# Reading substitutions in a minibinder for a DUF6966 protein

The target is a DUF6966 domain-containing protein from Sphingomonadaceae.

Target sequence: MDGLEAVAEALEQARRLLVDHGDRSTAPRLSALEERLRRGDESALASVVSEATGGMGSLNDRWLCRENGDEVEQHETSAVNKRLTKLVRDIEVKARSAAAKHNVSLVR

Starting binder: SDYDYYDYFMKDYDENYPVTPSMKKEVFDALSPEERAELEAAKGDRVELARVVFDLMTEHPELAAKFGKLGAMAILKRVLN

A model of the two together, with the target as the first chain:
């Protein structure tokens, strides 16, 4: 289980930030990945990396702002999105490290 | 550090993202002359350009709402080209 719990904890931090700001779209996908990782399902790591580095519709493509329907005031937008980017980077780094330890092939 | 953050922020810039002339005009027209000058001044400095793009996305949240983070990033980087 080396590294899988660390990835789940990193996902949880991003999920909580999203939920705190009203997200109903991305947060459920992160919750599902957290559950898989905590069960020891290392195959979830490929999906985690895809979320952290992906394009349209991925966690990586997320920008929290009032105009997108998120619960974020204009003056909060810079700090919140800087934090989200740092959390996504942490997810990617940890997921790639865990994937290497478990010999999980990654698409990206 | 700010250097590490902005370098990571811009890592997903996709030079092949389908930015159309209409998208560039829409975004260009939404920017102030000062904002356009900031983009021009940041050309050739990867970290500074990333910072300016990030700031513009903060000041113009409608861009990411319409195009997503990656689309807004691609348009803003190319808007003066």
């Amino acid at each position: 289980m080396d590294g899988l719990e660390a990835v789940a904890e990193a996902l949880e931090q991003a999920r909580r930030l999203l939920v705190d700001h009203g997200d109903r779209s991305t947060a459920p996908r992160l919750s599902a990945l957290e559950e898989r990782l905590r069960r020891g399902d290392e195959s979830a790591l490929a999906s985690v990396v895809s979320e952290a580095t992906g394009g349209m519709g991925s966690l990586n493509d997320r920008w929290l702002c009032r105009e997108n329907g998120d619960e974020v005031e204009q003056h909060e937008t810079s700090a919140v999105n800087k934090r989200l980017t740092k959390l996504v980077r942490d997810i990617e780094v940890k997921a790639r490290s865990a994937a290497a330890k478990h010999n999980v092939s990654l698409v990206r | 550090s700010d250097y590490d953050y902005y370098d990571y922020f811009m890592k997903d810039y996709d030079e092949n993202y389908p930015v159309t002339p209409s998208m560039k005009k829409e975004v260009f027209d939404a920017l102030s002359p000062e904002e356009r000058a900031e983009l021009e001044a940041a050309k050739g400095d990867r970290v500074e350009l990333a910072r300016v793009v990030f700031d513009l996305m903060t000041e113009h949240p409608e861009l990411a709402a319409k195009f997503g983070k990656l689309g807004a990033m691609a348009i803003l980087k190319r808007v003066l080209n």

All structures here are computed rather than measured, so read every effect on binding as a prediction.

## 1. Ala64 to Pro

Binder Ala64, in helix 5, rests against target Trp63. With proline there, predicted affinity rises, and this variant becomes the current lead. Pro64 touches the same tryptophan, so the gain may come from presenting more nonpolar surface to the indole ring.

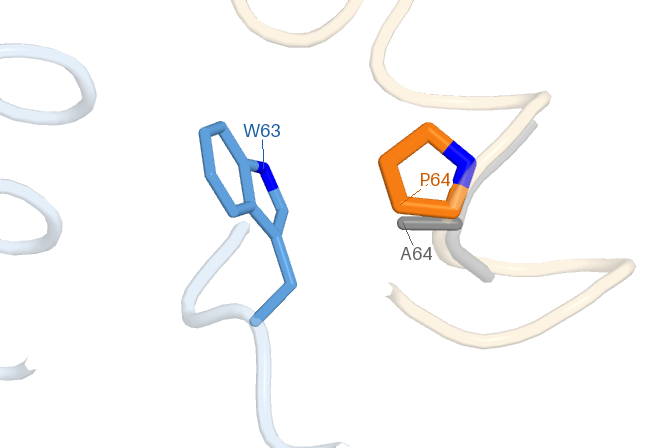
Ala64 to Pro beside target Trp63, with the old side chain gray, the new one orange and target residues blue. Here and below, any dashes link polar atoms that lie close in one sampled model; the text follows the consensus of the predictions, so the two can differ.

## 2. Phe54 to Met, Met57 to Arg, Glu62 to Leu

In binder helix 4, Phe54 lies against target Trp63, Ser78, Asn81 and Lys82, and Met57 also meets Trp63. Binder Glu62 grazes target Glu67. The modelled interface deteriorates sharply.

Arg57 still reaches Trp63 and Leu62 leans on Glu67, but Met54 holds no lasting contact. The binder repositions, and its first helix loses contacts with target Thr85, Lys86 and Arg89. Removing the broad aromatic ring is a plausible cause, though not an isolated one.

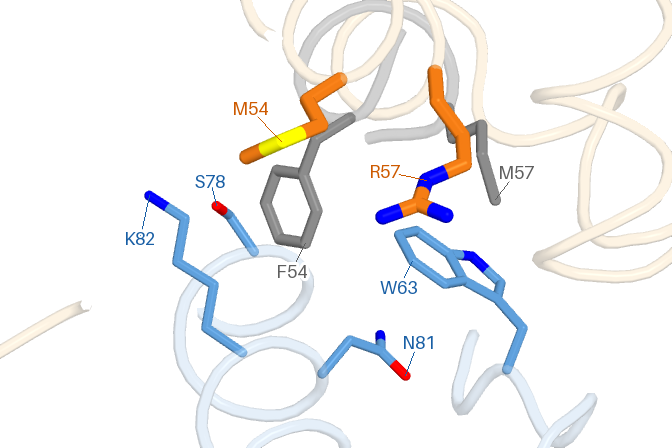
Phe54 to Met and Met57 to Arg, with target Trp63, Ser78, Asn81 and Lys82.

## 3. Tyr5 to Asn, Asp12 to Glu, Met57 to Trp

In the current lead, Tyr5 covers target Lys82, Thr85 and Lys86 and hydrogen-bonds to Thr85. Binder Asp12 hydrogen-bonds to target Asn60, while Met57 adjoins target Trp63. This variant is far inferior by the score and cannot be placed reliably. Asparagine may cover too little surface, or tryptophan may crowd Trp63.

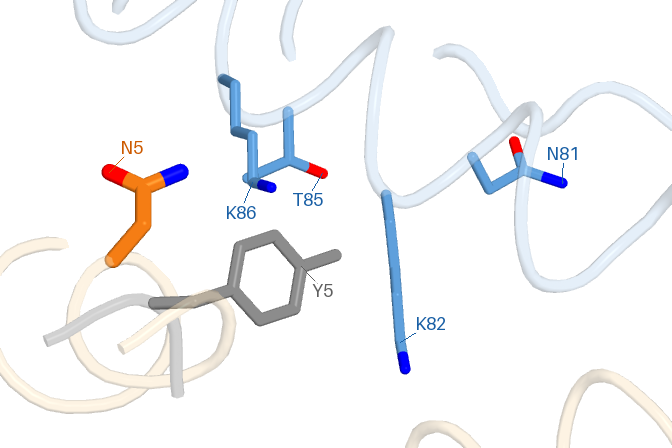
Tyr5 to Asn, overlaid on the earlier pose, with target Lys82, Thr85 and Lys86.

## 4. Glu40 to Leu

Glu40, in binder helix 3, has no persistent contact with the target. Predicted affinity holds about level, and the current lead stays. Leu40 makes no lasting contact either, which probably explains the indifference, although binder Phe9 loses touch with target Trp63.

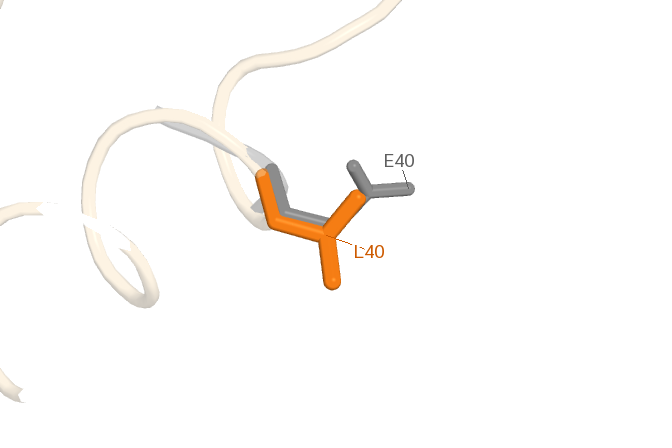
Glu40 to Leu, with no target residue near enough to draw.

## 5. Tyr5 to Arg, Thr58 to Met, Glu62 to Met

Binder Tyr5 lies along target Lys82, Thr85 and Lys86, and Glu62 brushes target Glu67. Binder Thr58 touches target Thr77 and Ser78, with a backbone hydrogen bond to Gln74. Predicted affinity falls steeply.

The binder settles differently: Met58 now meets Trp63, Arg5 and Met62 find no stable partner, and hydrogen bonds to target Glu92 and Asn60 disappear. Arginine may be repelled by the two lysines, and methionine may be too long for the threonine's place.

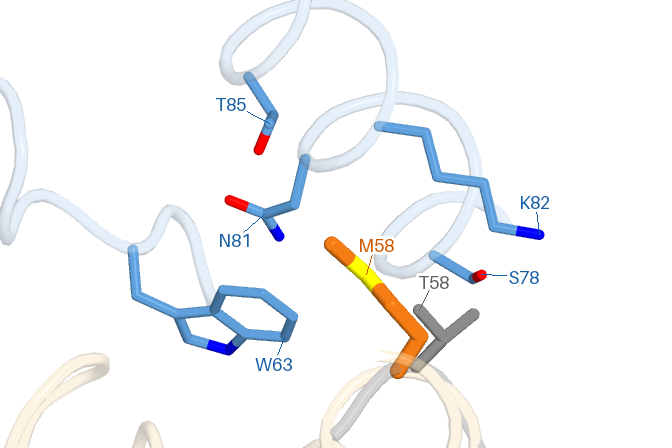
Thr58 to Met, with the old binder overlaid on the new pose, near target Trp63, Ser78, Asn81 and Lys82.

## 6. Tyr8 to Trp, Phe9 to Leu, Leu70 to Pro

Binder Tyr8 rests on target Thr85 and Arg89 and hydrogen-bonds to Glu92, while its neighbour Phe9 contacts target Trp63. Binder Leu70 touches target Gly55 and Asp61, bonding to Asp61 through its backbone.

The modelled interface deteriorates badly, leaving no dependable arrangement. Each substitution could contribute: tryptophan lacks the tyrosine hydroxyl, leucine has no aromatic face, and proline cannot donate a backbone hydrogen bond.

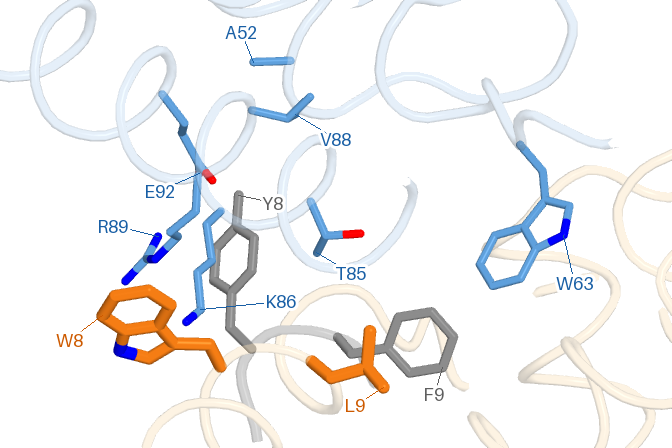
Tyr8 to Trp and Phe9 to Leu, with target Trp63, Thr85, Arg89 and Glu92.

## 7. Tyr5 to Val, Pro61 to Gly, Ala65 to Met

Binder Tyr5 spans target Lys82, Thr85 and Lys86. In helix 5, Pro61 sits against target Cys65 and Glu67, and Ala65 against target Glu67 and Asn68. By the score this variant is much inferior, and its placement is uncertain. Valine may be too short to replace tyrosine, while glycine could loosen helix 5 and methionine crowd it.

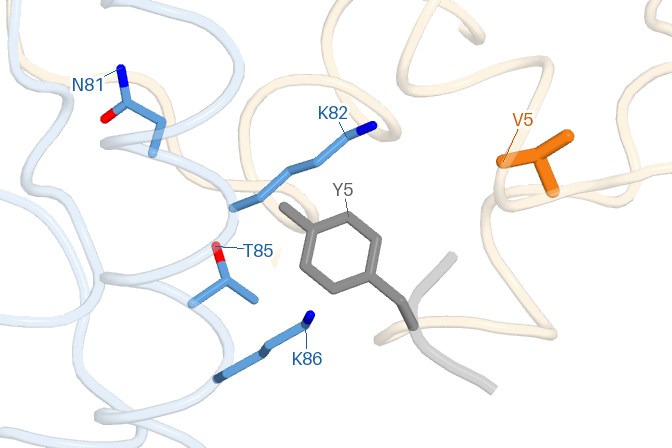
Tyr5 to Val, superimposed on the earlier pose, with target Lys82, Thr85 and Lys86.

## 8. Pro61 to Leu

Here only binder Pro61, which contacts target Cys65 and Glu67, changes. Predicted affinity falls a long way, and no trustworthy complex emerges. This time the loss belongs to a single substitution. Leucine is also nonpolar, so proline's compact shape or its restraint on the backbone is probably what matters.

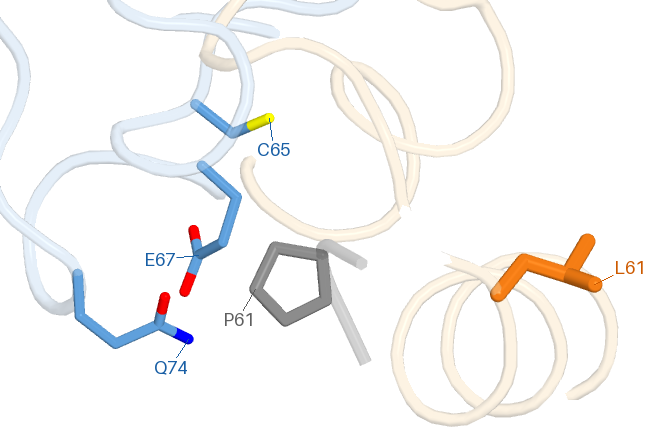
Pro61 to Leu, laid over the earlier pose, with target Cys65, Glu67 and Gln74.

## 9. Asp4 to Asn, Tyr5 to Met, Leu70 to Phe

Binder Asp4 only skims target Arg89, Tyr5 covers target Lys82, Thr85 and Lys86, and Leu70 meets target Gly55 and Asp61. The modelled interface improves, making this variant the current lead.

Asn4 has no regular partner. Met5 gives up the hydrogen bond to Thr85 but touches all three of tyrosine's neighbours. Phe70 keeps leucine's contacts and adds target Asn60. Elsewhere, binder Asp2 gains salt bridges to Lys82 and Lys86, while binder Lys69 loses some hydrogen bonds, including those to Asp61. The broader ring and new charge pairs may outweigh these losses, but no substitution can be credited alone.

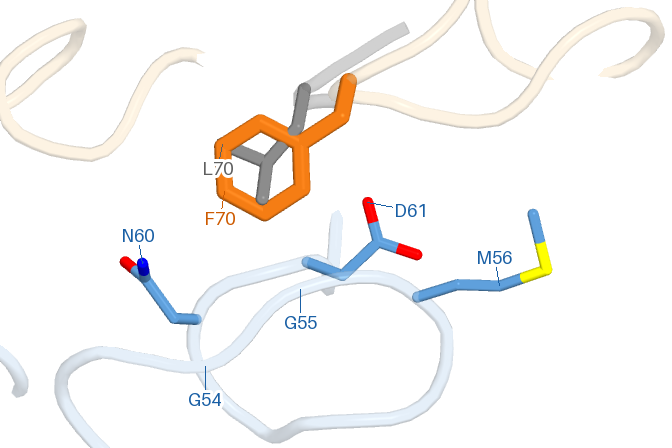
Leu70 to Phe, with target Gly55, Asn60 and Asp61.

## 10. Val27 to Ala

Val27, in binder helix 2, does not consistently touch the target. The variant is essentially tied by the score and is not carried forward. Ala27 also stays out of the interface, and the modelled fold apparently tolerates the smaller side chain.

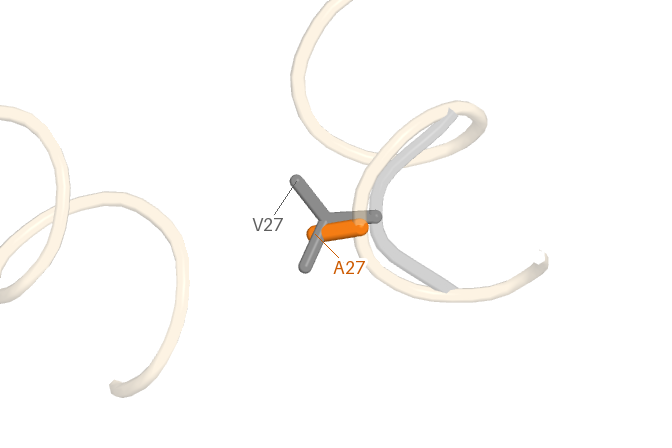
Val27 to Ala, with no target residue within drawing range.

## 11. Tyr8 to His, Phe54 to Ser, Lys69 to Val

Binder Tyr8 now hydrogen-bonds to target Glu92 and the Ala52 backbone while touching Thr85, Val88 and Arg89. Binder Phe54 contacts target Trp63, Ser78, Asn81 and Lys82. Binder Lys69 lies along target Asp61 and Trp63, hydrogen-bonding to the Asn60 backbone.

Predicted affinity falls heavily, with no credible docking. All three replacements are shorter, so they probably leave several well-connected sites underfilled at once.

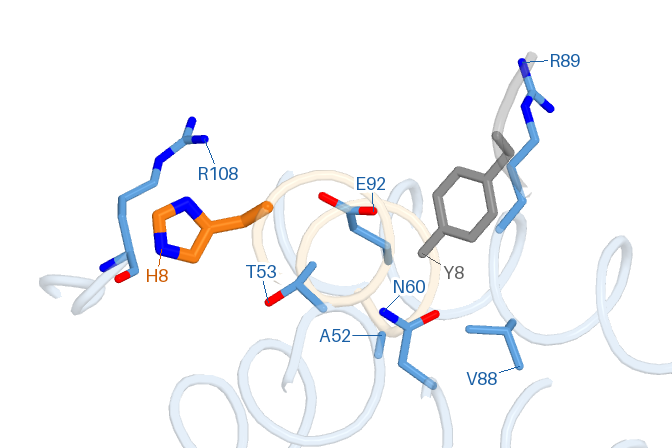
Tyr8 to His, overlaid on the earlier pose, with target Ala52, Val88, Arg89 and Glu92.

## 12. Thr58 to Val

Binder Thr58 adjoins target Thr77 and Ser78, and its backbone bonds to Gln74. The modelled interface is about as good as before, so the current lead is kept. Val58 preserves these contacts and also reaches target Trp63. The two side chains have similar branched shapes, suggesting that threonine's hydroxyl is dispensable.

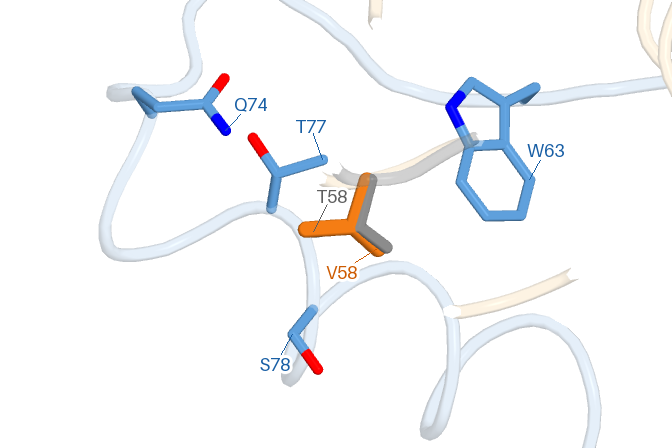
Thr58 to Val, with target Trp63, Gln74, Thr77 and Ser78.

## 13. Met5 to Glu, Lys11 to Asn, Lys69 to Val

Binder Met5 rests on target Lys82, Thr85 and Lys86, Lys11 forms a salt bridge with target Glu92, and Lys69 contacts target Asn60, Asp61 and Trp63. The result is greatly inferior by the score, and the binding mode is unresolved. Asparagine cannot keep the salt bridge, and valine lacks lysine's reach. Glutamate might suit the nearby target lysines, but any benefit is hidden in this combination.

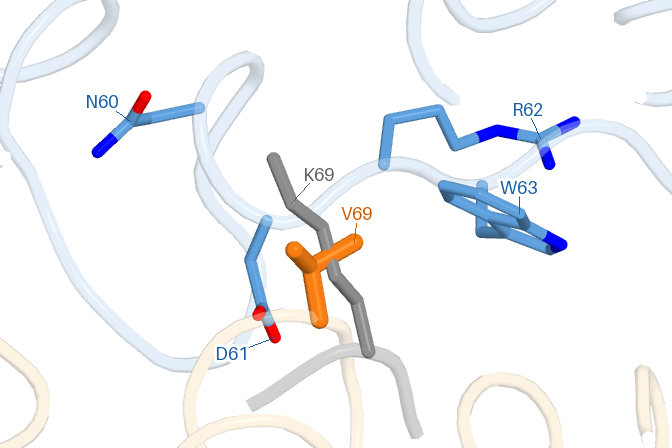
Lys69 to Val, with target Asn60, Asp61, Arg62 and Trp63.

## 14. Pro64 to Val

Binder Pro64 sits against target Trp63. With valine, predicted affinity is little changed, and proline stays. Val64 maintains the contact, which suggests that modest nonpolar bulk matters more here than proline's ring.

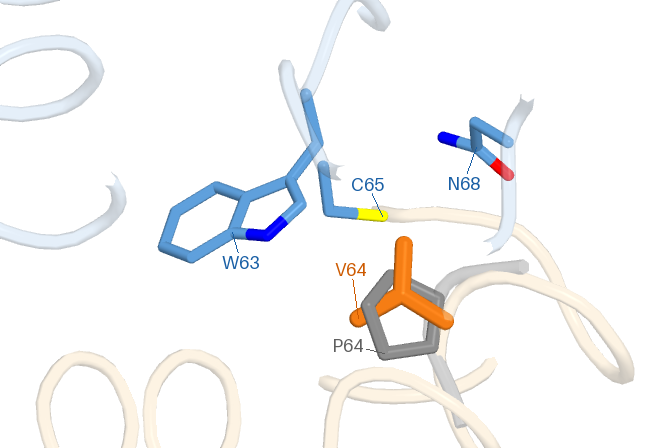
Pro64 to Val, with target Trp63, Cys65 and Asn68.

## 15. Phe9 to Tyr, Phe54 to Leu, Lys69 to Tyr

Binder Phe9, Phe54 and Lys69 all touch target Trp63. Phe9 also meets target Thr85, Phe54 the helix bearing Ser78, Asn81 and Lys82, and Lys69 both Asn60 and Asp61. The modelled interface deteriorates severely, and the binder finds no convincing position. Reshaping three neighbours of one tryptophan likely spoils the fit around it.

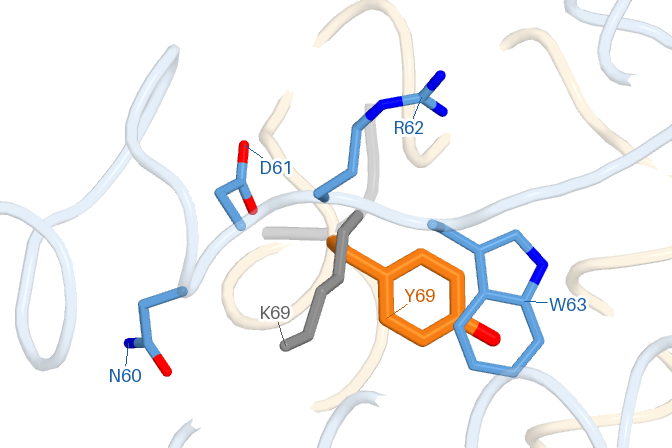
Lys69 to Tyr, with target Asn60, Asp61, Arg62 and Trp63.

## 16. Phe9 to Tyr, Pro64 to Val, Ala65 to Ser

Binder Phe9 contacts target Trp63 and Thr85, Pro64 meets Trp63, and Ala65 touches target Glu67 and Asn68. Predicted affinity falls markedly.

Tyr9 keeps Thr85 but loses Trp63, which Val64 still touches. Ser65 hydrogen-bonds to the Glu67 backbone but leaves Asn68. Binder Asp2 loses both salt bridges, and Met5 parts from target Lys86. Since Val64 was tolerated alone, the added hydroxyls at positions 9 and 65 are the likelier culprits.

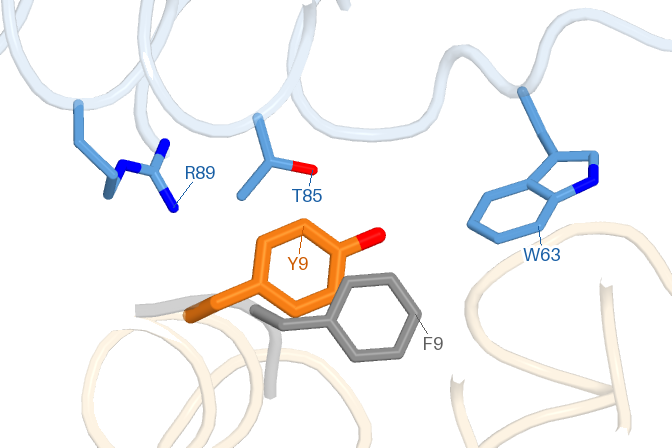
Phe9 to Tyr, with target Trp63, Thr85 and Arg89.

## 17. Tyr8 to Ala, Pro61 to Glu, Glu62 to Asp

Binder Tyr8 links target Ala52 and Glu92 while covering Thr85, Val88 and Arg89. Binder Pro61 contacts target Cys65 and Glu67, and Glu62 lightly touches Glu67. This variant proves far inferior by the score, with no reliable bound structure. Alanine removes the ring and its hydroxyl, while glutamate replaces a sensitive proline and may repel Glu67.

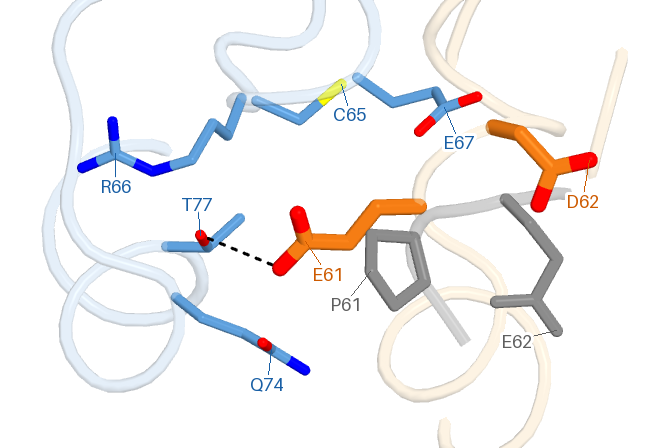
Pro61 to Glu and Glu62 to Asp, with target Cys65, Arg66 and Glu67.

## The final design and what the target wants

The best design overall is variant 9, carrying Asp4 to Asn, Tyr5 to Met, Ala64 to Pro and Leu70 to Phe. It is far superior to the start by the score, and its interface is predicted with confidence.

Final binder: SDYNMYDYFMKDYDENYPVTPSMKKEVFDALSPEERAELEAAKGDRVELARVVFDLMTEHPELPAKFGKFGAMAILKRVLN

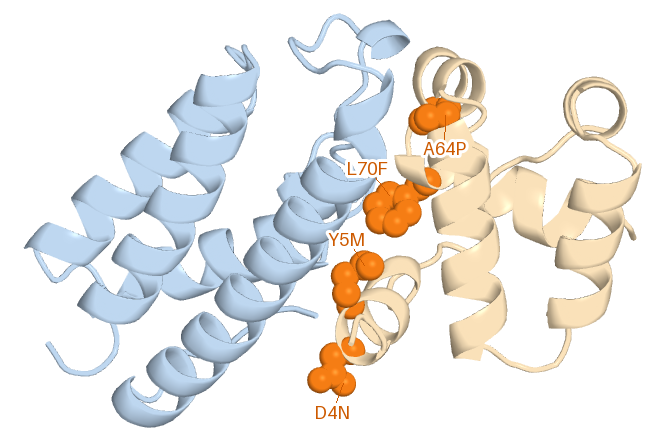
The whole final complex, with the target pale blue, the binder pale orange and side chains that differ from the start as orange spheres.

The predictions favor surrounding target Trp63 with nonpolar surface: binder Phe9, Phe54 and Met57, proline or valine at 64, and the long chain of Lys69. Beside this cluster they favor compact residues, namely threonine or valine at 58, alanine at 65 and especially proline at 61.

Along the target helix from Lys82 to Glu92, the favored binder offers Met5 for packing and Tyr8 for both packing and hydrogen bonding. Its charges complement the target's, with Asp2 near Lys82 and Lys86, and Lys11 near Glu92. Binder Asp12 hydrogen-bonds to target Asn60, and Phe70 covers target Gly55, Asn60 and Asp61.

The clearest thing to avoid is leucine in place of binder Pro61. Replacing Tyr8, Phe9, Phe54 or Lys69, or putting a short or charged residue at 5, also looks risky, though that evidence comes entirely from combined substitutions. The changes at binder positions 27 and 40, away from the interface, offer no predicted gain.